Interviewer: A tyrosine on a loop of the target meets both the heavy and light chains of our binder, an antibody Fv. The target is a DUF1801 domain-containing protein from a Microbacteriaceae bacterium, possibly just one domain of it.

Target sequence: MRKLERDEAELYFDLIPKSQAEVLLDLRARLVKLAKAEEDLIISYQLPTIRVEGKNFLAFAAWKDFYSIYLLSGRLGEFIADELTQGDLDKSTLRFAWNERVTDKTLKLLIKAKKEELAAKAR

Starting design: VH: EVQLVESGGGLMRPGGSLKLSCAASGFDIYYSSMSWVRQTPEKRLEWVAYIGEGDGDTYYADTEKGRFTISRDNAKNTLYLQLSSLKIEDTAMYYCVRSSSPLDGNLYWGQGTSVTVSS VL: DIKMTQSPSSMYASLGERVTFTCKASQDIEDYLSWFQQRPGKSPKTLIYRADDLADGVPSRFSGSGSGQDYSLTISSLEYEDMGVYFCLQQYNHHWTFGGGTKLELK

The two are predicted to dock like this:
Amino acid sequence: MRKLERDEAELYFDLIPKSQAEVLLDLRARLVKLAKAEEDLIISYQLPTIRVEGKNFLAFAAWKDFYSIYLLSGRLGEFIADELTQGDLDKSTLRFAWNERVTDKTLKLLIKAKKEELAAKAR
Amino acid sequence: EVQLVESGGGLMRPGGSLKLSCAASGFDIYYSSMSWVRQTPEKRLEWVAYIGEGDGDTYYADTEKGRFTISRDNAKNTLYLQLSSLKIEDTAMYYCVRSSSPLDGNLYWGQGTSVTVSS
Amino acid sequence: DIKMTQSPSSMYASLGERVTFTCKASQDIEDYLSWFQQRPGKSPKTLIYRADDLADGVPSRFSGSGSGQDYSLTISSLEYEDMGVYFCLQQYNHHWTFGGGTKLELK
């Protein structure tokens, strides 16, 4: 059963242009390292999804003219909006043009805010 | 600020065709996942069709079996649903629905447009 | 398809009462559950998404809870404007399925 989830993740990157796959695989690698996330991606509802401590943490996707990071939270955007220095934030979605590389500073902001949110919900 | 206004509904005979429109304002339809949902006379809500952001993939409910086509015109900021081979069971209020992401249930609903199919 | 079962199908409550709606999925839907309110003659309005995230402009007396297959919507203190039908929705996959709804009426 779980093999299908891995196969779907591999298929996702095979079905997009190589230049886009390179951007998203770089993003994945940095997220895994910075968030101490699980090494294996899952596909949740057709989106590559990073998990931390057994929970869905952040998702991301390639689109024709942009890529997105999905916060998986209705309120997280409000908490980070004033500190955010790149991307186009729309509620729970942060969008980037293909030539705009998300910085480690931005990723650390998202990761810190997301970990704090999940810790608060666990209490 | 987000507004979705459906139009194009009406009374049809079985086998007919109809094109529904949804004029969107307050956001760029290109960056949104859009759906059609219908409400039957028995008040049940049924998902009909989905189109992903960025000219993404389309998906349809099994009950439509290739009879309906979802599309959009990004320049007019308008979503469409082409209904073909209409059946009595297609009688419903049809709602245009915006999602902010594919996994996000924070849906914005239009006012609906009524489709009635009767012999 | 994932079946969504709402209970009860209708209920009566008094102003100020705490009211709880339930929704059960036929499989684990990983919190991809939303709640909508439909007032008479109006289109649906999102109340809660992702099981417990409050939608913009929705009063804090509404809250969502649950996980796995079992989810609840609570109104902490019922107000006149809360009358209507409440629906749940799973978005675990793109074959969205709605619950049958619970009608809330003033006692």

Designer: That tyrosine is Y45, numbering sequentially along each chain rather than by an antibody scheme. Every structure and binding outcome here is a computer prediction, with nothing measured.

Interviewer: The starting design is our baseline. Would L to A at light position 54 likely compromise its hold?

Designer: This CDR-L2 leucine has no steady target contact, and the predicted hold stays about the same. Alanine makes none either, so the trimming probably costs little.

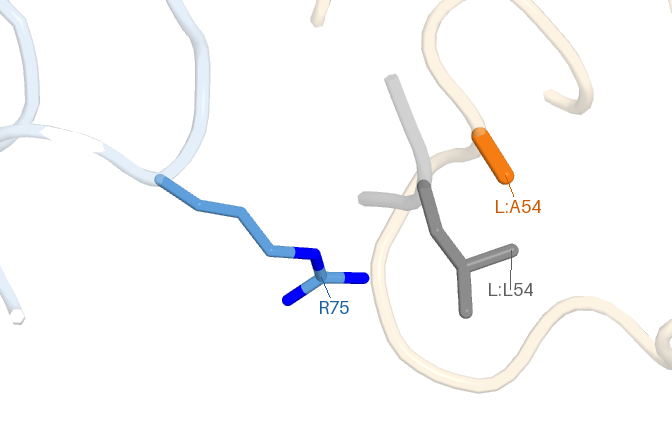
Light L to A at position 54 near target R75, with the old side chain gray, the new one orange and the target blue. Here and below, any dashes link polar atoms that lie close in one sampled model; a bond that most other predictions lack is treated as absent in the text.

Interviewer: How does D to R at heavy position 104 compare with the baseline?

Designer: This CDR-H3 aspartate hydrogen-bonds to target S92. The variant is predicted to bind far more weakly, and has no reliable pose. A long, positive side chain probably suits this spot poorly.

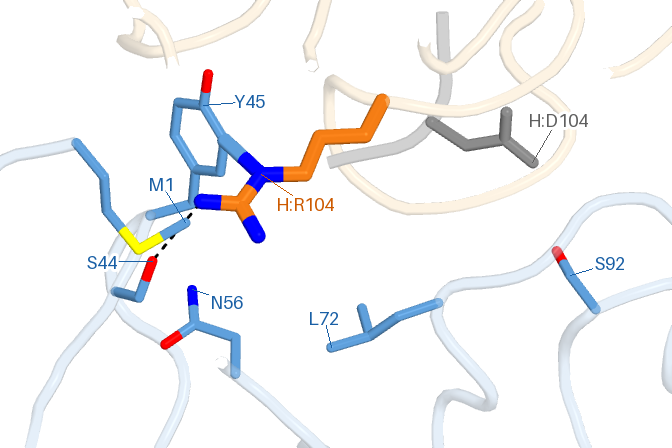
Heavy D to R at position 104, with target Y45, L72 and S92 among the residues drawn.

Interviewer: Should H to Y at light position 94 count as a gain in binding?

Designer: The histidine, in CDR-L3, rests against target Y45 and Q46. Predicted binding is neutral. Tyrosine keeps that packing and adds a hydrogen bond to the Y45 backbone, so either ring seems to serve.

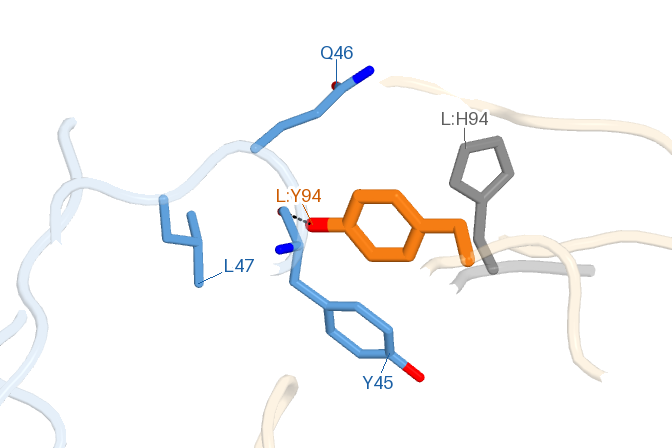
Light H to Y at position 94 beside target Y45, Q46 and L47.

Interviewer: Do we get a better binder from Y to N at heavy position 30, D to W at light 52 and Y to L at light 92?

Designer: Heavy Y30 hydrogen-bonds to target D65 and lies against D65 and F66. Light D52 forms a salt bridge with target K121, and light Y92 grazes Y45. The prediction puts variant and baseline on par. The pose shifts, tryptophan packs against K121, and the asparagine and leucine find no steady partner. A new salt bridge from light E30 to target R51 may help offset the losses.

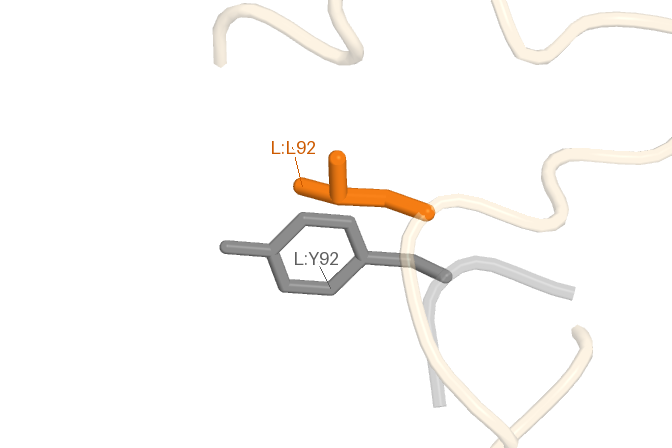
Light Y to L at position 92, with no target residue near enough to draw.

Interviewer: How would E to H at heavy position 53, D to L at light 53 and N to M at light 93 change the interaction?

Designer: Heavy E53, in CDR-H2, hydrogen-bonds to target W63 and Y70. Light D53 pairs with target K121, and light N93 only brushes Y45. The interaction is predicted to weaken greatly, leaving no dependable pose. Losing either carboxylate could be responsible, but the mutations can't be separated.

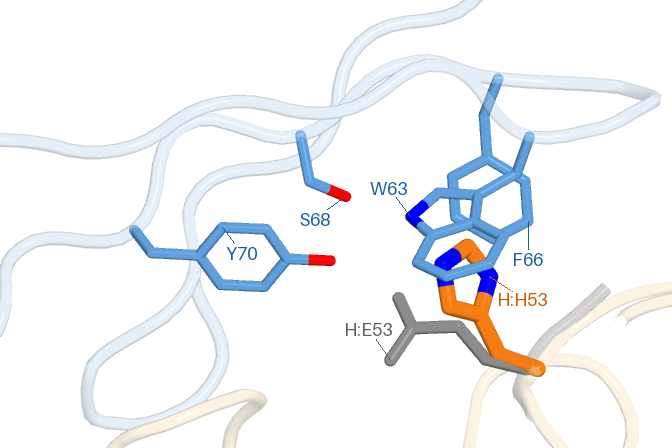
Heavy E to H at position 53, overlaid on the earlier pose, with target W63, F66, S68 and Y70.

Interviewer: Would P to I at heavy position 102, E to T at light 30 and D to E at light 52 loosen the hold?

Designer: The CDR-H3 proline sits against target Y45, L47 and Y70. Light E30 skims target S44 and N56, and light D52 pairs with K121. The modelled hold barely changes. Isoleucine covers the same hydrophobic patch and reaches W63, threonine remains peripheral, and glutamate keeps the salt bridge. Light Y32 loses its hydrogen bonds to target S44 and N56, perhaps cancelling any benefit.

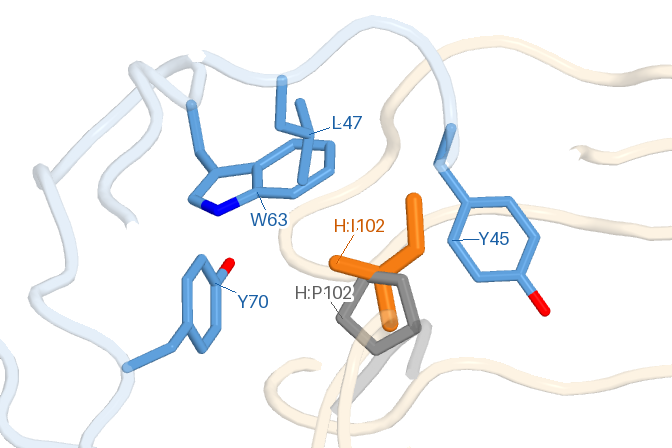
Heavy P to I at position 102 among target Y45, L47, W63 and Y70.

Interviewer: Describe binding with D to M at heavy position 104, Y to L at light 49 and D to K at light 56.

Designer: Heavy D104 bonds to target S92, and light Y49, a framework residue, leans on G74. Light D56 pairs with target K91 but lies near the like-charged E78. Predicted binding is far weaker, with no trustworthy pose. Replacing heavy D104 is a suspect, given the arginine result, though lysine facing K91 or the lost ring could also contribute.

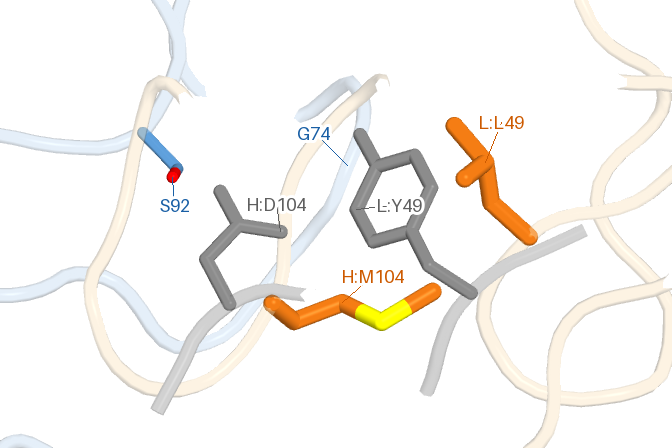
Heavy D to M at position 104 and light Y to L at position 49, with target G74 and S92.

Interviewer: Is there a gain from G to K at heavy position 54, L to I at heavy 103 and D to Y at light 53?

Designer: The glycine lies at the edge of target K64 and F66, the leucine nestles against Y45, L47 and L72, and the aspartate pairs with K121. The prediction is a large loss, without a settled pose. Lysine may repel K64, or isoleucine's branching may fit badly. Light D53 is also replaced in an earlier variant that fares poorly, though never alone.

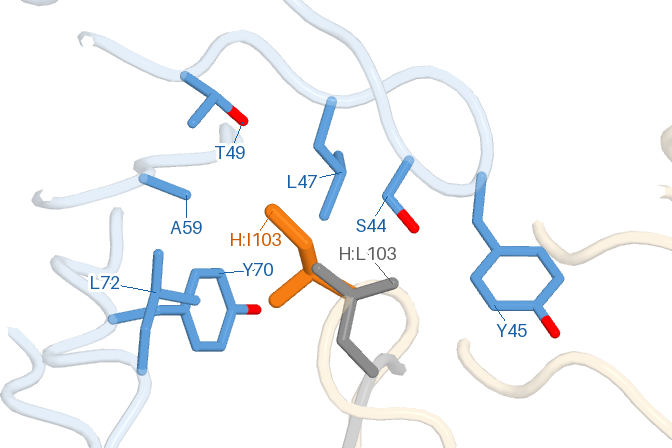
Heavy L to I at position 103, with target Y45, L47, Y70 and L72 among its surroundings.

Interviewer: Does L to F at heavy position 103, by itself, make a better binder?

Designer: That is the same leucine against target Y45, L47 and L72. The two designs are predicted to be level. Phenylalanine keeps those contacts and extends to S44, A59 and Y70, so the pocket apparently accepts a ring without rewarding it.

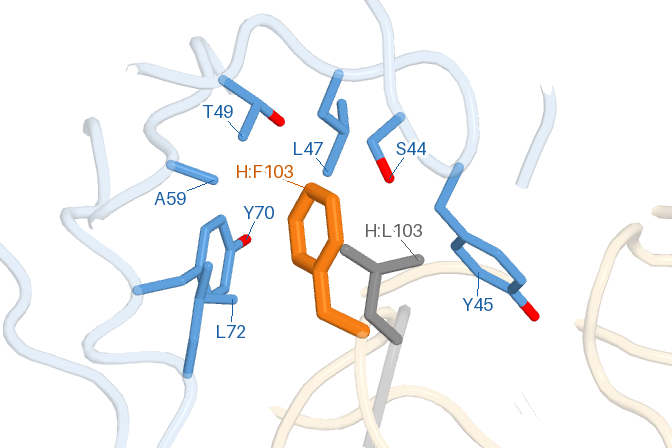
Heavy L to F at position 103, with target neighbours including S44, Y45, L47, A59, Y70 and L72.

Interviewer: What would D to M at heavy position 57, Y to F at heavy 59 and S to H at heavy 100 do to the interaction?

Designer: In CDR-H2, D57 has no steady partner, while Y59 packs against target Q46 and hydrogen-bonds to it. In CDR-H3, S100 makes a backbone hydrogen bond with target T93. The predicted interaction strengthens greatly, and this becomes the baseline.

The pose shifts. Methionine lies on target L47 and W63, and phenylalanine on Y45 and Q46. Histidine touches K91 and hydrogen-bonds to D90, which loses its salt bridge with heavy R98. Covering more hydrophobic surface plausibly helps, but no single mutation can take the credit.

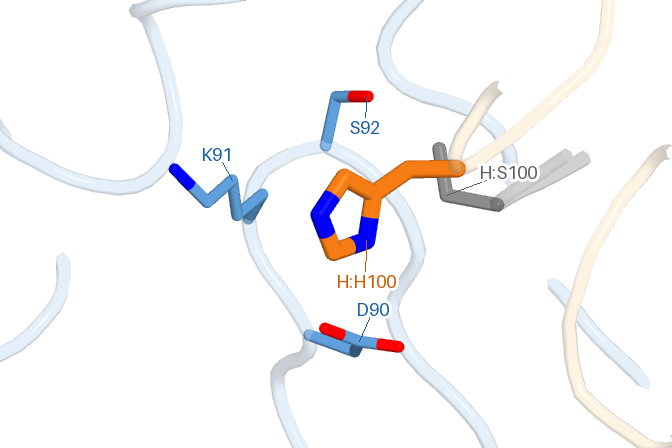
Heavy S to H at position 100 beside target D90, K91 and S92.

Interviewer: Would Q to N at light position 91 compromise that new baseline?

Designer: This CDR-L3 glutamine has a backbone hydrogen bond with target Y45. The hold is predicted to tighten, so the mutation is carried forward. Asparagine keeps that bond. Elsewhere, heavy H100 settles against target D90, and light R50 trades an unfavorable approach to K121 for a salt bridge with E117. The shorter side chain may let neighbouring loops sit better.

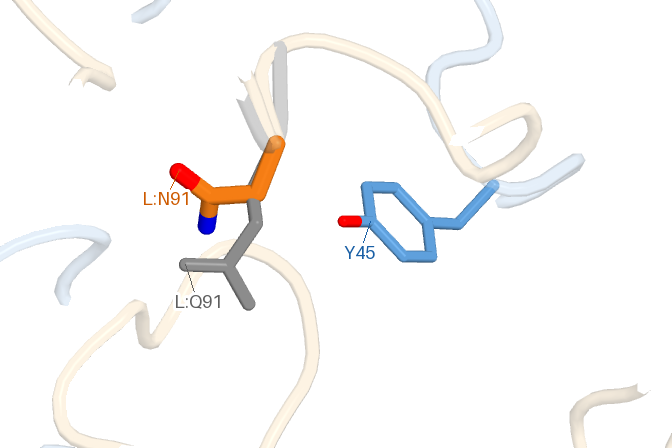
Light Q to N at position 91 next to target Y45.

Interviewer: How does a variant bind with Y to E at heavy position 30, F to Y at heavy 59 and N to D at light 91?

Designer: Heavy Y30 contacts target D65 and F66, heavy F59 covers Y45 and Q46, and light N91 bonds to Y45. It is predicted to bind far more weakly than the baseline. Glutamate makes no steady contact, tyrosine bonds to Q46 again but leaves Y45, and aspartate keeps the backbone bond. Heavy M57 also slips off target W63. Losing heavy Y30 is tolerated in the asparagine variant, so I suspect the added negative charges or the poorer CDR-H2 packing.

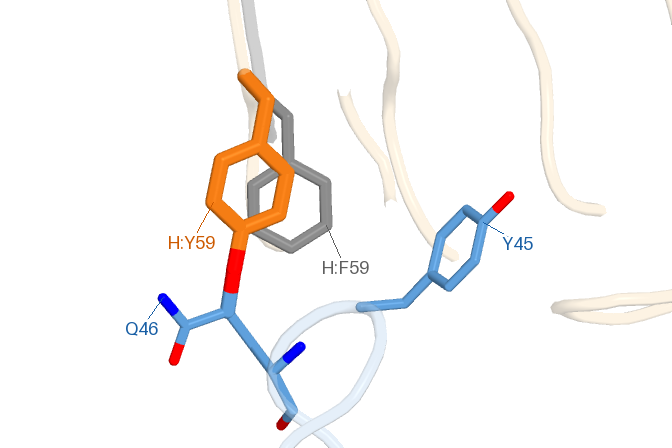
Heavy F to Y at position 59 beside target Y45 and Q46.

Interviewer: Do S to G at heavy position 101, L to M at heavy 103 and Y to F at light 92 gain binding?

Designer: In the baseline, the serine touches target Y70 and hydrogen-bonds to S92, the leucine rests on Y45 and L72, and the tyrosine has a backbone hydrogen bond with S44. Yes, a gain is predicted, and all three join the baseline. Methionine keeps the leucine's partners, while glycine and phenylalanine make only glancing contact. Heavy R98 regains target D90, and heavy M57 reaches Q46. Those local contacts don't readily explain the gain, though glycine might let CDR-H3 adjust.

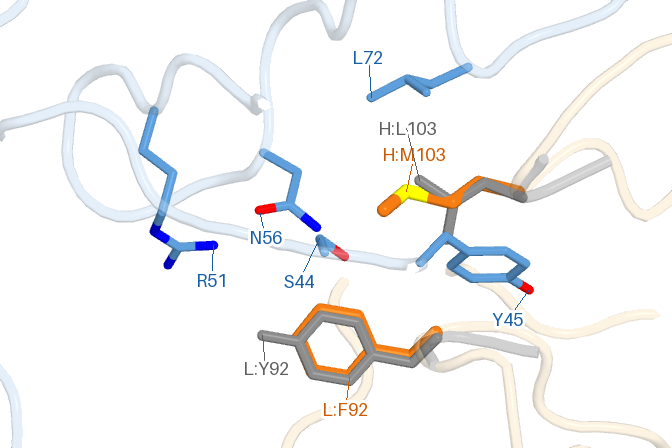
Heavy L to M at position 103 and light Y to F at position 92, with target S44, Y45, R51, N56 and L72.

Interviewer: Is H to Y at heavy position 100 an improvement?

Designer: The histidine hydrogen-bonds to target D90, packs against D90 and K91, and has a backbone bond with T93. Predicted binding is comparable, so histidine stays. Tyrosine keeps everything except the hydrogen bond to D90, suggesting that this bond is dispensable.

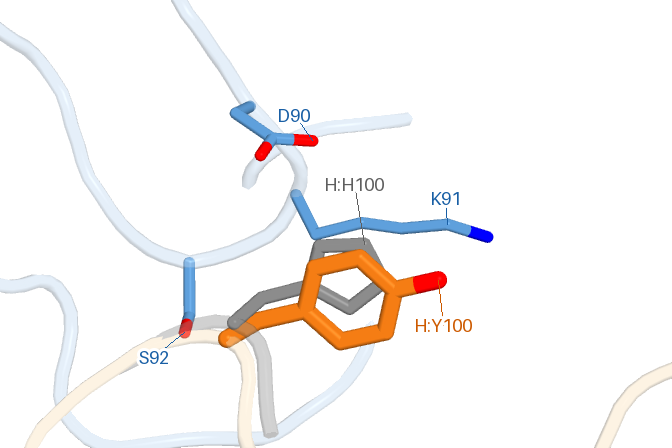
Heavy H to Y at position 100 beside target D90, K91 and S92.

Interviewer: Which design comes out best overall?

Designer: The one carrying heavy M57, F59, H100, G101 and M103, with light N91 and F92. It is predicted to bind far better than the start, with a confidently modelled interface.

Its sequence: VH: EVQLVESGGGLMRPGGSLKLSCAASGFDIYYSSMSWVRQTPEKRLEWVAYIGEGDGMTFYADTEKGRFTISRDNAKNTLYLQLSSLKIEDTAMYYCVRSHGPMDGNLYWGQGTSVTVSS VL: DIKMTQSPSSMYASLGERVTFTCKASQDIEDYLSWFQQRPGKSPKTLIYRADDLADGVPSRFSGSGSGQDYSLTISSLEYEDMGVYFCLQNFNHHWTFGGGTKLELK

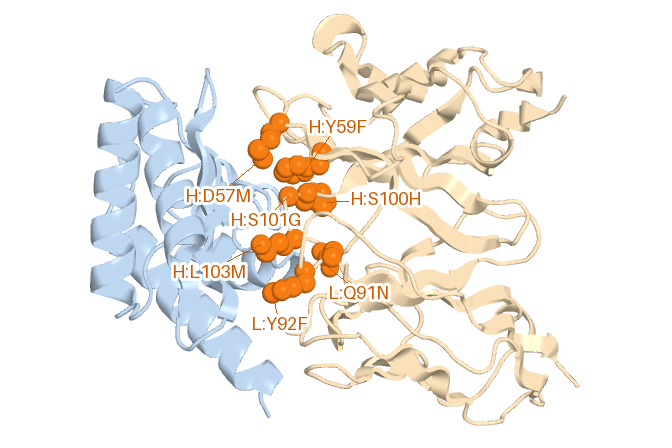
The final complex, with the target pale blue, the binder pale orange and side chains that differ from the start as orange spheres.

Interviewer: What does this target want from a binder?

Designer: The predictions favor hydrophobic side chains at heavy 57, 59, 102 and 103, covering target Y45, L47, W63, Y70 and L72. CDR-L3 supplies hydrogen bonds to Y45, with asparagine preferred over glutamine at light 91. At heavy 100, either histidine or tyrosine can rest against target D90 and K91.

Around that core, they favor keeping the acids: heavy D104 at target S92, heavy E53 at W63, S68, Y70 and R95, and light D53 and D56 at K121 and K91. Only heavy D104 is tested alone, so the others are less certain.

Avoid arginine at heavy 104, and be wary of adding acids at heavy 30 and light 91. Extra contacts alone, as with phenylalanine at heavy 103 or tyrosine at light 94, need not improve predicted binding.